# Mutating a nanobody against a pyridoxamine 5'-phosphate oxidase domain protein

A tryptophan on a β-strand is the most distinctive residue of this site, which also includes prolines and basic side chains. The target is a pyridoxamine 5'-phosphate oxidase N-terminal domain-containing protein from a Chloroflexota bacterium. All structures and binding effects described here were computed, and none was measured.

Target sequence: MTMRSRRMEGDELRDYLDAGTGNEWGLLATLDREGYPHVVPLGYFRDGDDILLGTPDGTQKVRNAERDPRGSLTVTGSRTGGDLSGALLQGDIEVVRDPAARLELEREAHRRRGGADDEAPSEARPGAVYLRLRPKRTITWRYD

Starting nanobody: EVQLVESGGGLVQAGGSLRLSCVASGIFTDNLLHAWYRQPPGNERDWVATILNGRTFYADSVKGRFTVSRDNAKNTLYLQMNSLEPEDTATYYCWDADEDIWGQGTLVTVSS

Predicted starting complex, target first:
Amino acid sequence: MTMRSRRMEGDELRDYLDAGTGNEWGLLATLDREGYPHVVPLGYFRDGDDILLGTPDGTQKVRNAERDPRGSLTVTGSRTGGDLSGALLQGDIEVVRDPAARLELEREAHRRRGGADDEAPSEARPGAVYLRLRPKRTITWRYD
Amino acid sequence: EVQLVESGGGLVQAGGSLRLSCVASGIFTDNLLHAWYRQPPGNERDWVATILNGRTFYADSVKGRFTVSRDNAKNTLYLQMNSLEPEDTATYYCWDADEDIWGQGTLVTVSS
């Protein structure tokens, strides 16, 4: 019997990307100045179909995204569980610098981690930005 | 440029405890991957523990004895080491995966 791969779409994909409470992370790829892939693990959360990743300003991934917005996020299943599932989201990255927009995203991240409302941030953290990946192409796989 | 400085190493008897600190000149957020590595004398640098987005991962040799944590407000990564064994003797380094940078290391010596 041959295992069949299938795609994840719609709410199944959204649920896959939201797996676990506040512990979502993946491999973010950006392009360096010479066009080589720069790939780092980074936590994320979903806003609709967009992916948000908070990160320190001035880091390589931020410099890369400002120069060339093309990027991707890859999320995979557990290696120890033999889970061969995954998702590749390719698209353009916006660097979100506006303090009001950053604060809203920081508050949303706080809520997703289970933080209490009275402990939520009241101002955007200096020296941090958000990367907003807007997927243009999605490749997913799951074996069942 | 982000810099990492480890501290808290020293000489300790087997069964003892130490807490290592790694202070960054830059800013930490929960969604960054940080790790501790160690280099025993005359050997390669070995992975010890990782923290990313509230999740922690440990090498089998240290599970149950070591705990990695991060205080983003202080831009500090910690490694709590309990039930130390002579085999834990090494220079311990913190690593920032995002910038691919290392601290200078802090020496831990565990005597019998």

Numbering is sequential along each chain and follows no antibody scheme. Each variant was made from the baseline, the best design up to that point, and compared with it.

## G54→H + A97→F

The nanobody's G54 (CDR2) grazed target N23, and its A97 (CDR3) grazed target V40. Replacing both gave a predicted loss. The variant had no reliable placement on the target, and although added bulk may have been the problem, neither mutation can be blamed individually.

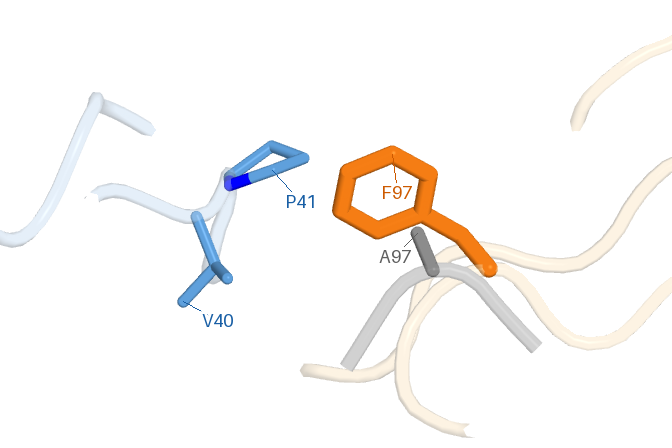
A97→F near target V40 and P41, with the old side chain gray, the new one orange and the target's residues blue. Only one of the repeated predictions is pictured each time, with dashes for its possible hydrogen bonds; a bond that most other predictions lack is treated as absent in the text.

## I27→Y + R55→H

I27 in CDR1 lay against target P56 and G127, while R55 in CDR2 just reached target N23. The pair came out far behind in the prediction, with an uncertain binding mode. Tyrosine may fit poorly between those loops, but its effect was not separated from the histidine's.

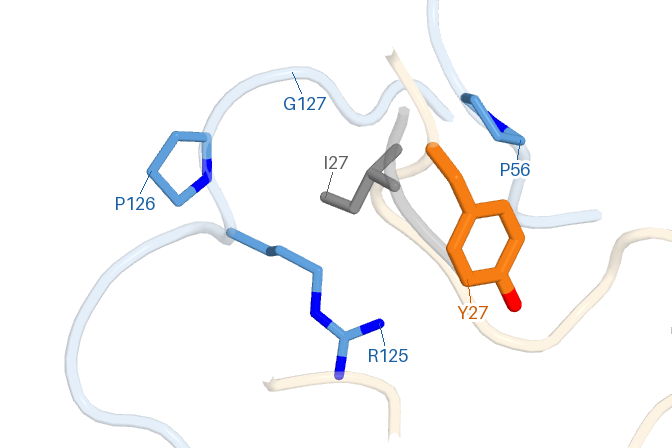
I27→Y beside target P56, R125, P126 and G127.

## I27→D + D98→S

This variant changed the same I27, along with D98 in CDR3, which formed a salt bridge with target K61. A large predicted loss followed, and no dependable complex emerged. Burying a charge or breaking the ion pair could each have been costly.

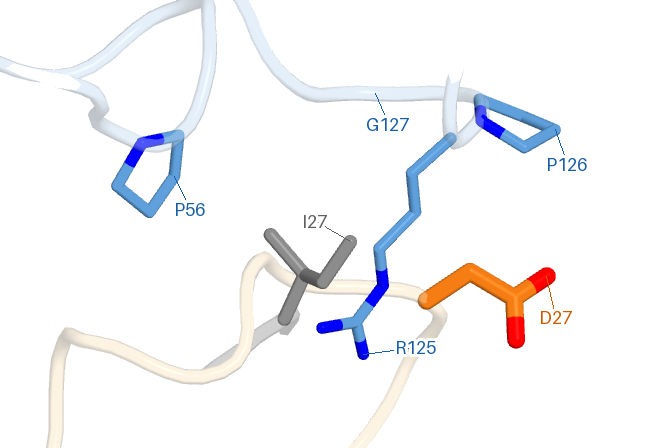
I27→D, laid onto the earlier design's pose, with target P56, R125, P126 and G127.

## F28→I

F28 in CDR1 hydrogen-bonded to target R125 through its backbone. Isoleucine was predicted to be helpful, and it entered the baseline. The backbone bond remained, so the contacts did not explain the gain. A smaller, branched hydrophobic side chain may simply have suited the loop better.

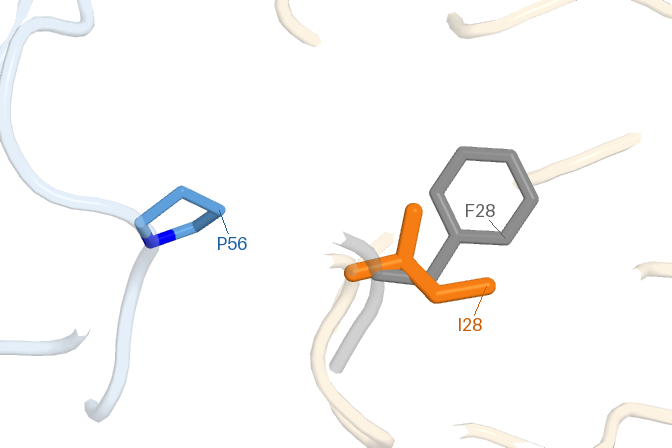
F28→I near target P56.

## T29→D

T29, also in CDR1, rested against target T55 and P56. Aspartate was expected to hurt badly. The pose became uncertain, plausibly because a carboxylate is costly to strip of water and press against a proline ring.

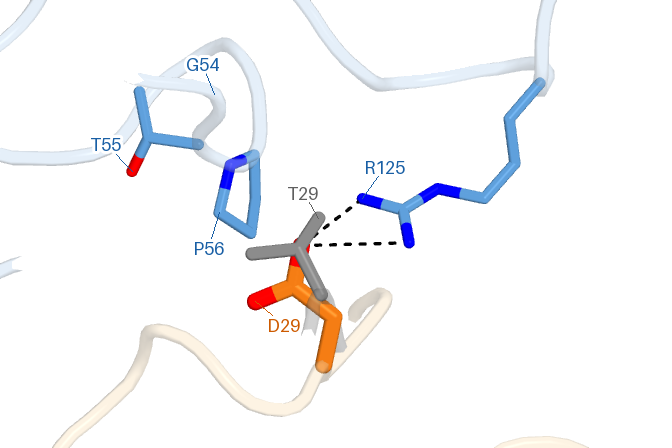
T29→D with target G54, T55, P56 and R125.

## E99→H

E99 in CDR3 leaned on target T59 and hydrogen-bonded to the backbone of target Q60. The prediction put histidine far behind, without settling on a placement. Glutamate's reach and ability to accept hydrogen bonds may have been hard to reproduce with a ring.

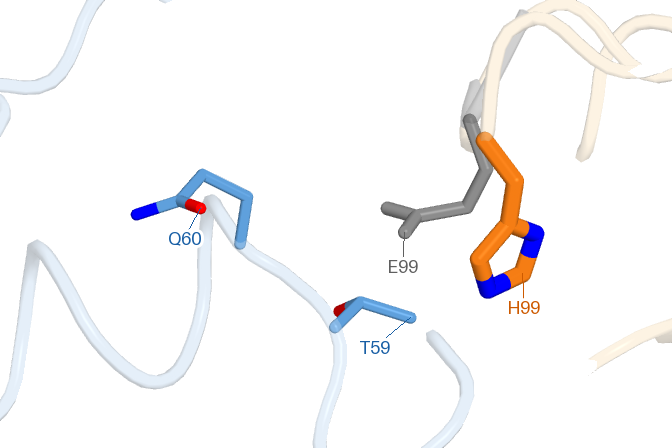
E99→H next to target T59 and Q60.

## D30→T

D30 in CDR1 lay against R113 on a target helix and formed a salt bridge with it. Threonine was predicted to be very harmful. No trustworthy pose remained, which suggests that the charge pair helped anchor the loop.

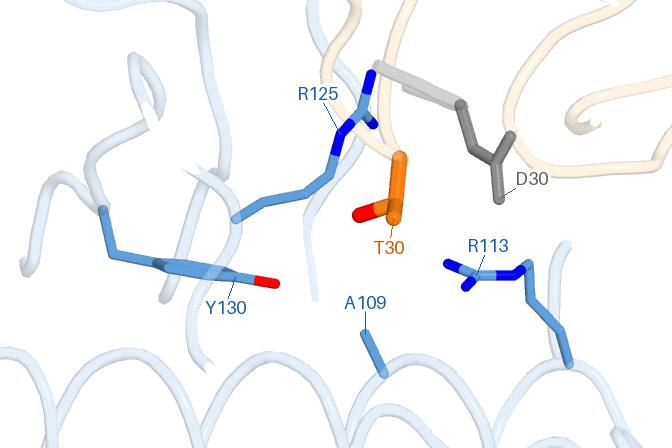
D30→T with target A109, R113, R125 and Y130.

## L52→K

L52 in CDR2 sat against the target's tryptophan, W25. Lysine brought a large predicted loss and left the docking unresolved. Its charged tip was probably a poor match for this largely nonpolar patch.

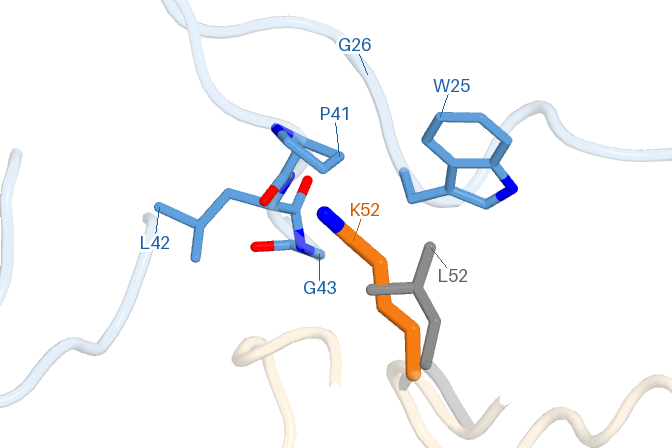
L52→K, laid onto the earlier design's pose, with target W25, P41, L42 and G43.

## L52→I

The same leucine against target W25 was next changed to its isomer. Isoleucine came out ahead in the prediction and was carried forward. It touched target P41 and L42 as well as W25, and nanobody N31 gained contact with target G54. Branching closer to the backbone apparently fitted the patch better while keeping it hydrophobic.

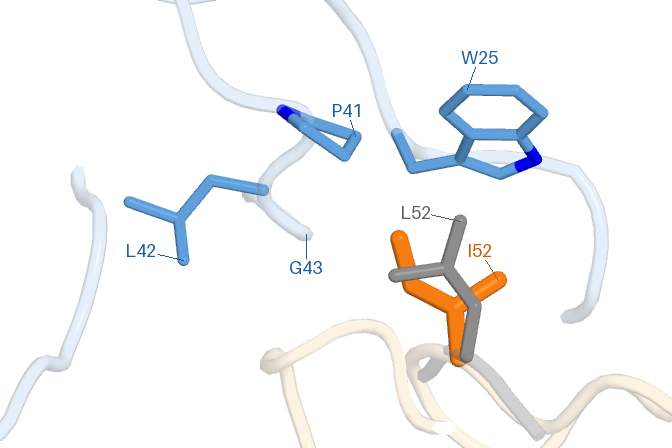
L52→I beside target W25, P41, L42 and G43.

## I28→D

The baseline's I28 made the backbone hydrogen bond to target R125. Aspartate was predicted to be very harmful, and the complex could not be placed reliably. Despite the nearby arginine, this position seemed to prefer a hydrophobic side chain, perhaps to support the loop's shape.

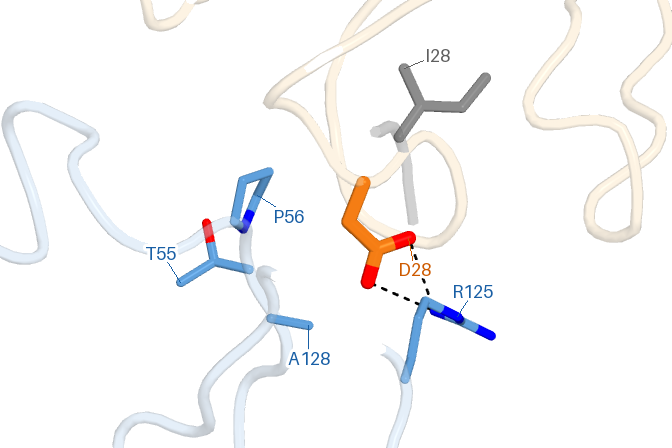
I28→D with target T55, P56, R125 and A128.

## N53→V

N53 in CDR2 hydrogen-bonded to target R113 and the backbone of target E24, and it touched target G43. Valine gave a predicted gain and joined the baseline. It lay against E24 without either hydrogen bond, and nanobody N31 lost its contact with target G54. The contacts alone did not explain the gain, though asparagine's bonds may not have repaid the cost of shedding water.

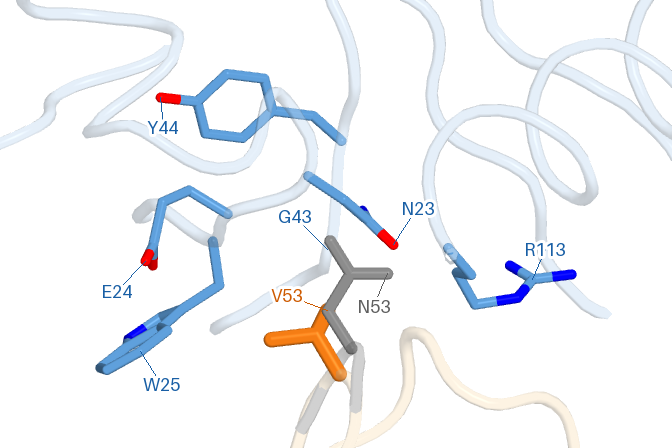
N53→V among target N23, E24, W25, G43, Y44 and R113.

## L32→Y + E99→N

L32 in CDR1 covered target P56, while E99 still met target T59 and the Q60 backbone. Together the mutations were expected to hurt severely. No clear binding mode emerged. Tyrosine may have been too large or asparagine too short, but the pair could not distinguish these explanations.

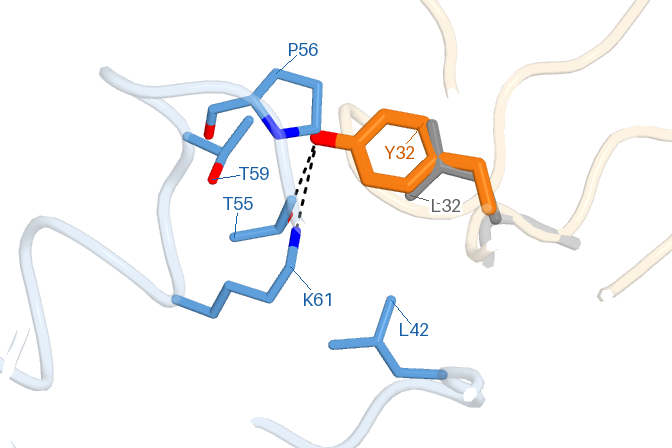
L32→Y with target L42, T55, P56, T59 and K61.

## G54→R

In this baseline, nanobody G54 had no consistent contact with the target. Arginine was predicted to be harmless but no better, so glycine stayed. The new side chain only brushed target R113, suggesting a peripheral position with room to spare.

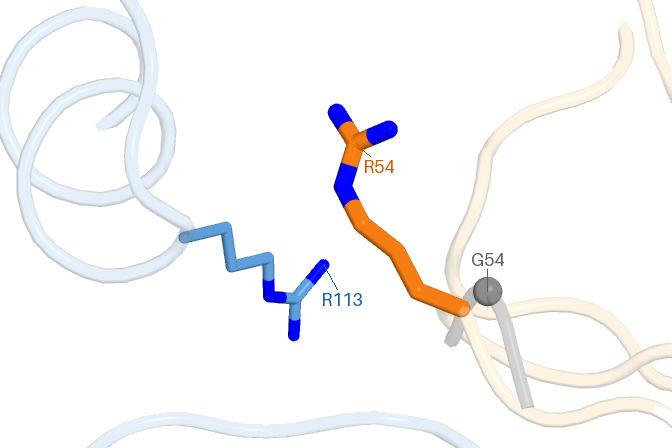
G54→R near target R113.

## R55→S

Nanobody R55 by now formed a salt bridge with target E24. Serine came out behind in the prediction. It made only a glancing contact with target W25, and losing the charge pair was the likely cost.

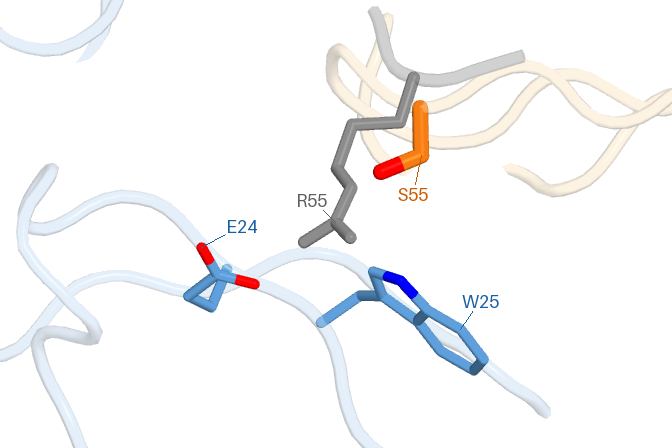
R55→S with target E24 and W25.

## L32→N + E99→L

Here L32, against target P56, became polar, while E99, against target T59 and Q60, became nonpolar. The result was a predicted loss. N32 only skimmed target L42, T55, P56 and K61, and L99 skimmed T59 without bonding to Q60. Nanobody N31 also lost a hydrogen bond to the backbone of target G43. The interface seemed to loosen, though either mutation could have been responsible.

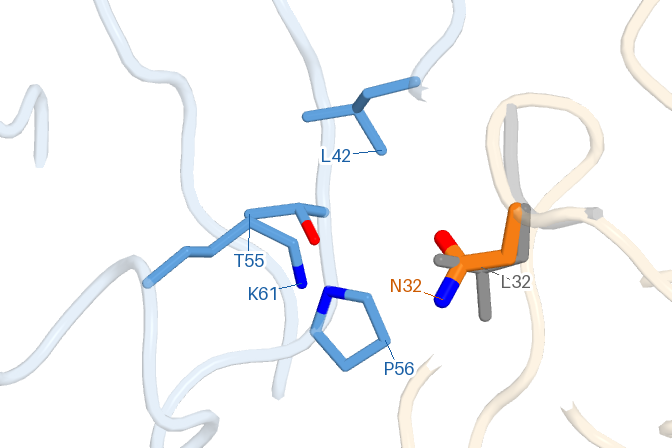
L32→N with target L42, T55, P56 and K61.

## T56→K + F57→W

Neither T56 nor F57, both in CDR2, touched the target consistently. The pair was predicted to be helpful and was kept. K56 still made no lasting contact, whereas W57 lay against target W25. That aromatic contact was a plausible source of the gain, but neither mutation was tested alone.

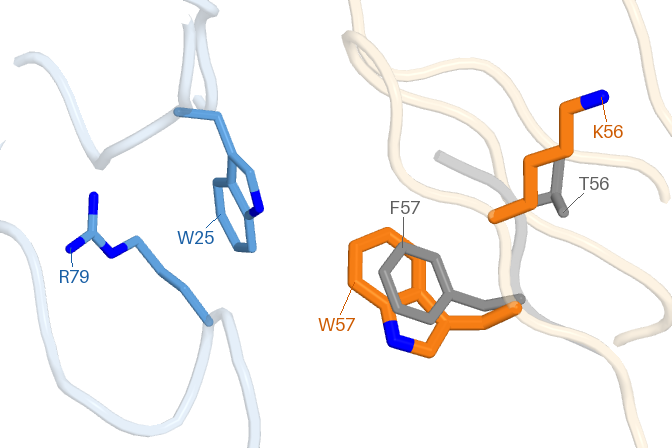
T56→K + F57→W with target W25 and R79.

## The final design

The best design carried F28→I + L52→I + N53→V + T56→K + F57→W. It came out far ahead of the starting nanobody in the prediction, with a confidently modelled interface.

Final nanobody: EVQLVESGGGLVQAGGSLRLSCVASGIITDNLLHAWYRQPPGNERDWVATIIVGRKWYADSVKGRFTVSRDNAKNTLYLQMNSLEPEDTATYYCWDADEDIWGQGTLVTVSS

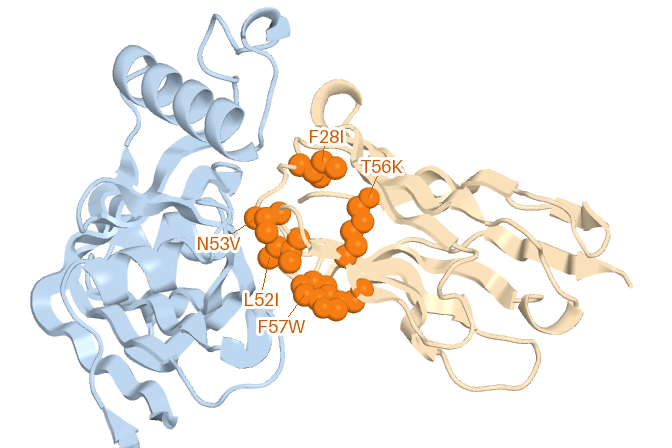
The whole final complex, with the target pale blue, the nanobody pale orange and the side chains that differ from the start as orange spheres.

## What this target wants from a binder

The predictions favored hydrophobic cover around target W25, supplied by nanobody I52, V53 and W57, with I52 and L33 also reaching target P41. Around target P56, they favored keeping nanobody I27, T29 and L32, with isoleucine at position 28.

The modelled polar anchors were nanobody D30 with target R113, R55 with target E24, D98 with target K61, and E99 with the target's Q60 backbone. Single mutations supported keeping D30, R55 and E99, whereas D98, I27 and L32 were changed only in pairs. Nanobody N31 bonded to the backbone of target G43 and G54, and framework N72 and N75 bonded to target R125, but none of these three asparagines was varied.

The predictions argued against aspartate at nanobody positions 28 and 29, lysine at 52, and giving up the charges at 30, 55 and 99. They favored keeping those charged anchors while refining the shape of nearby hydrophobic side chains.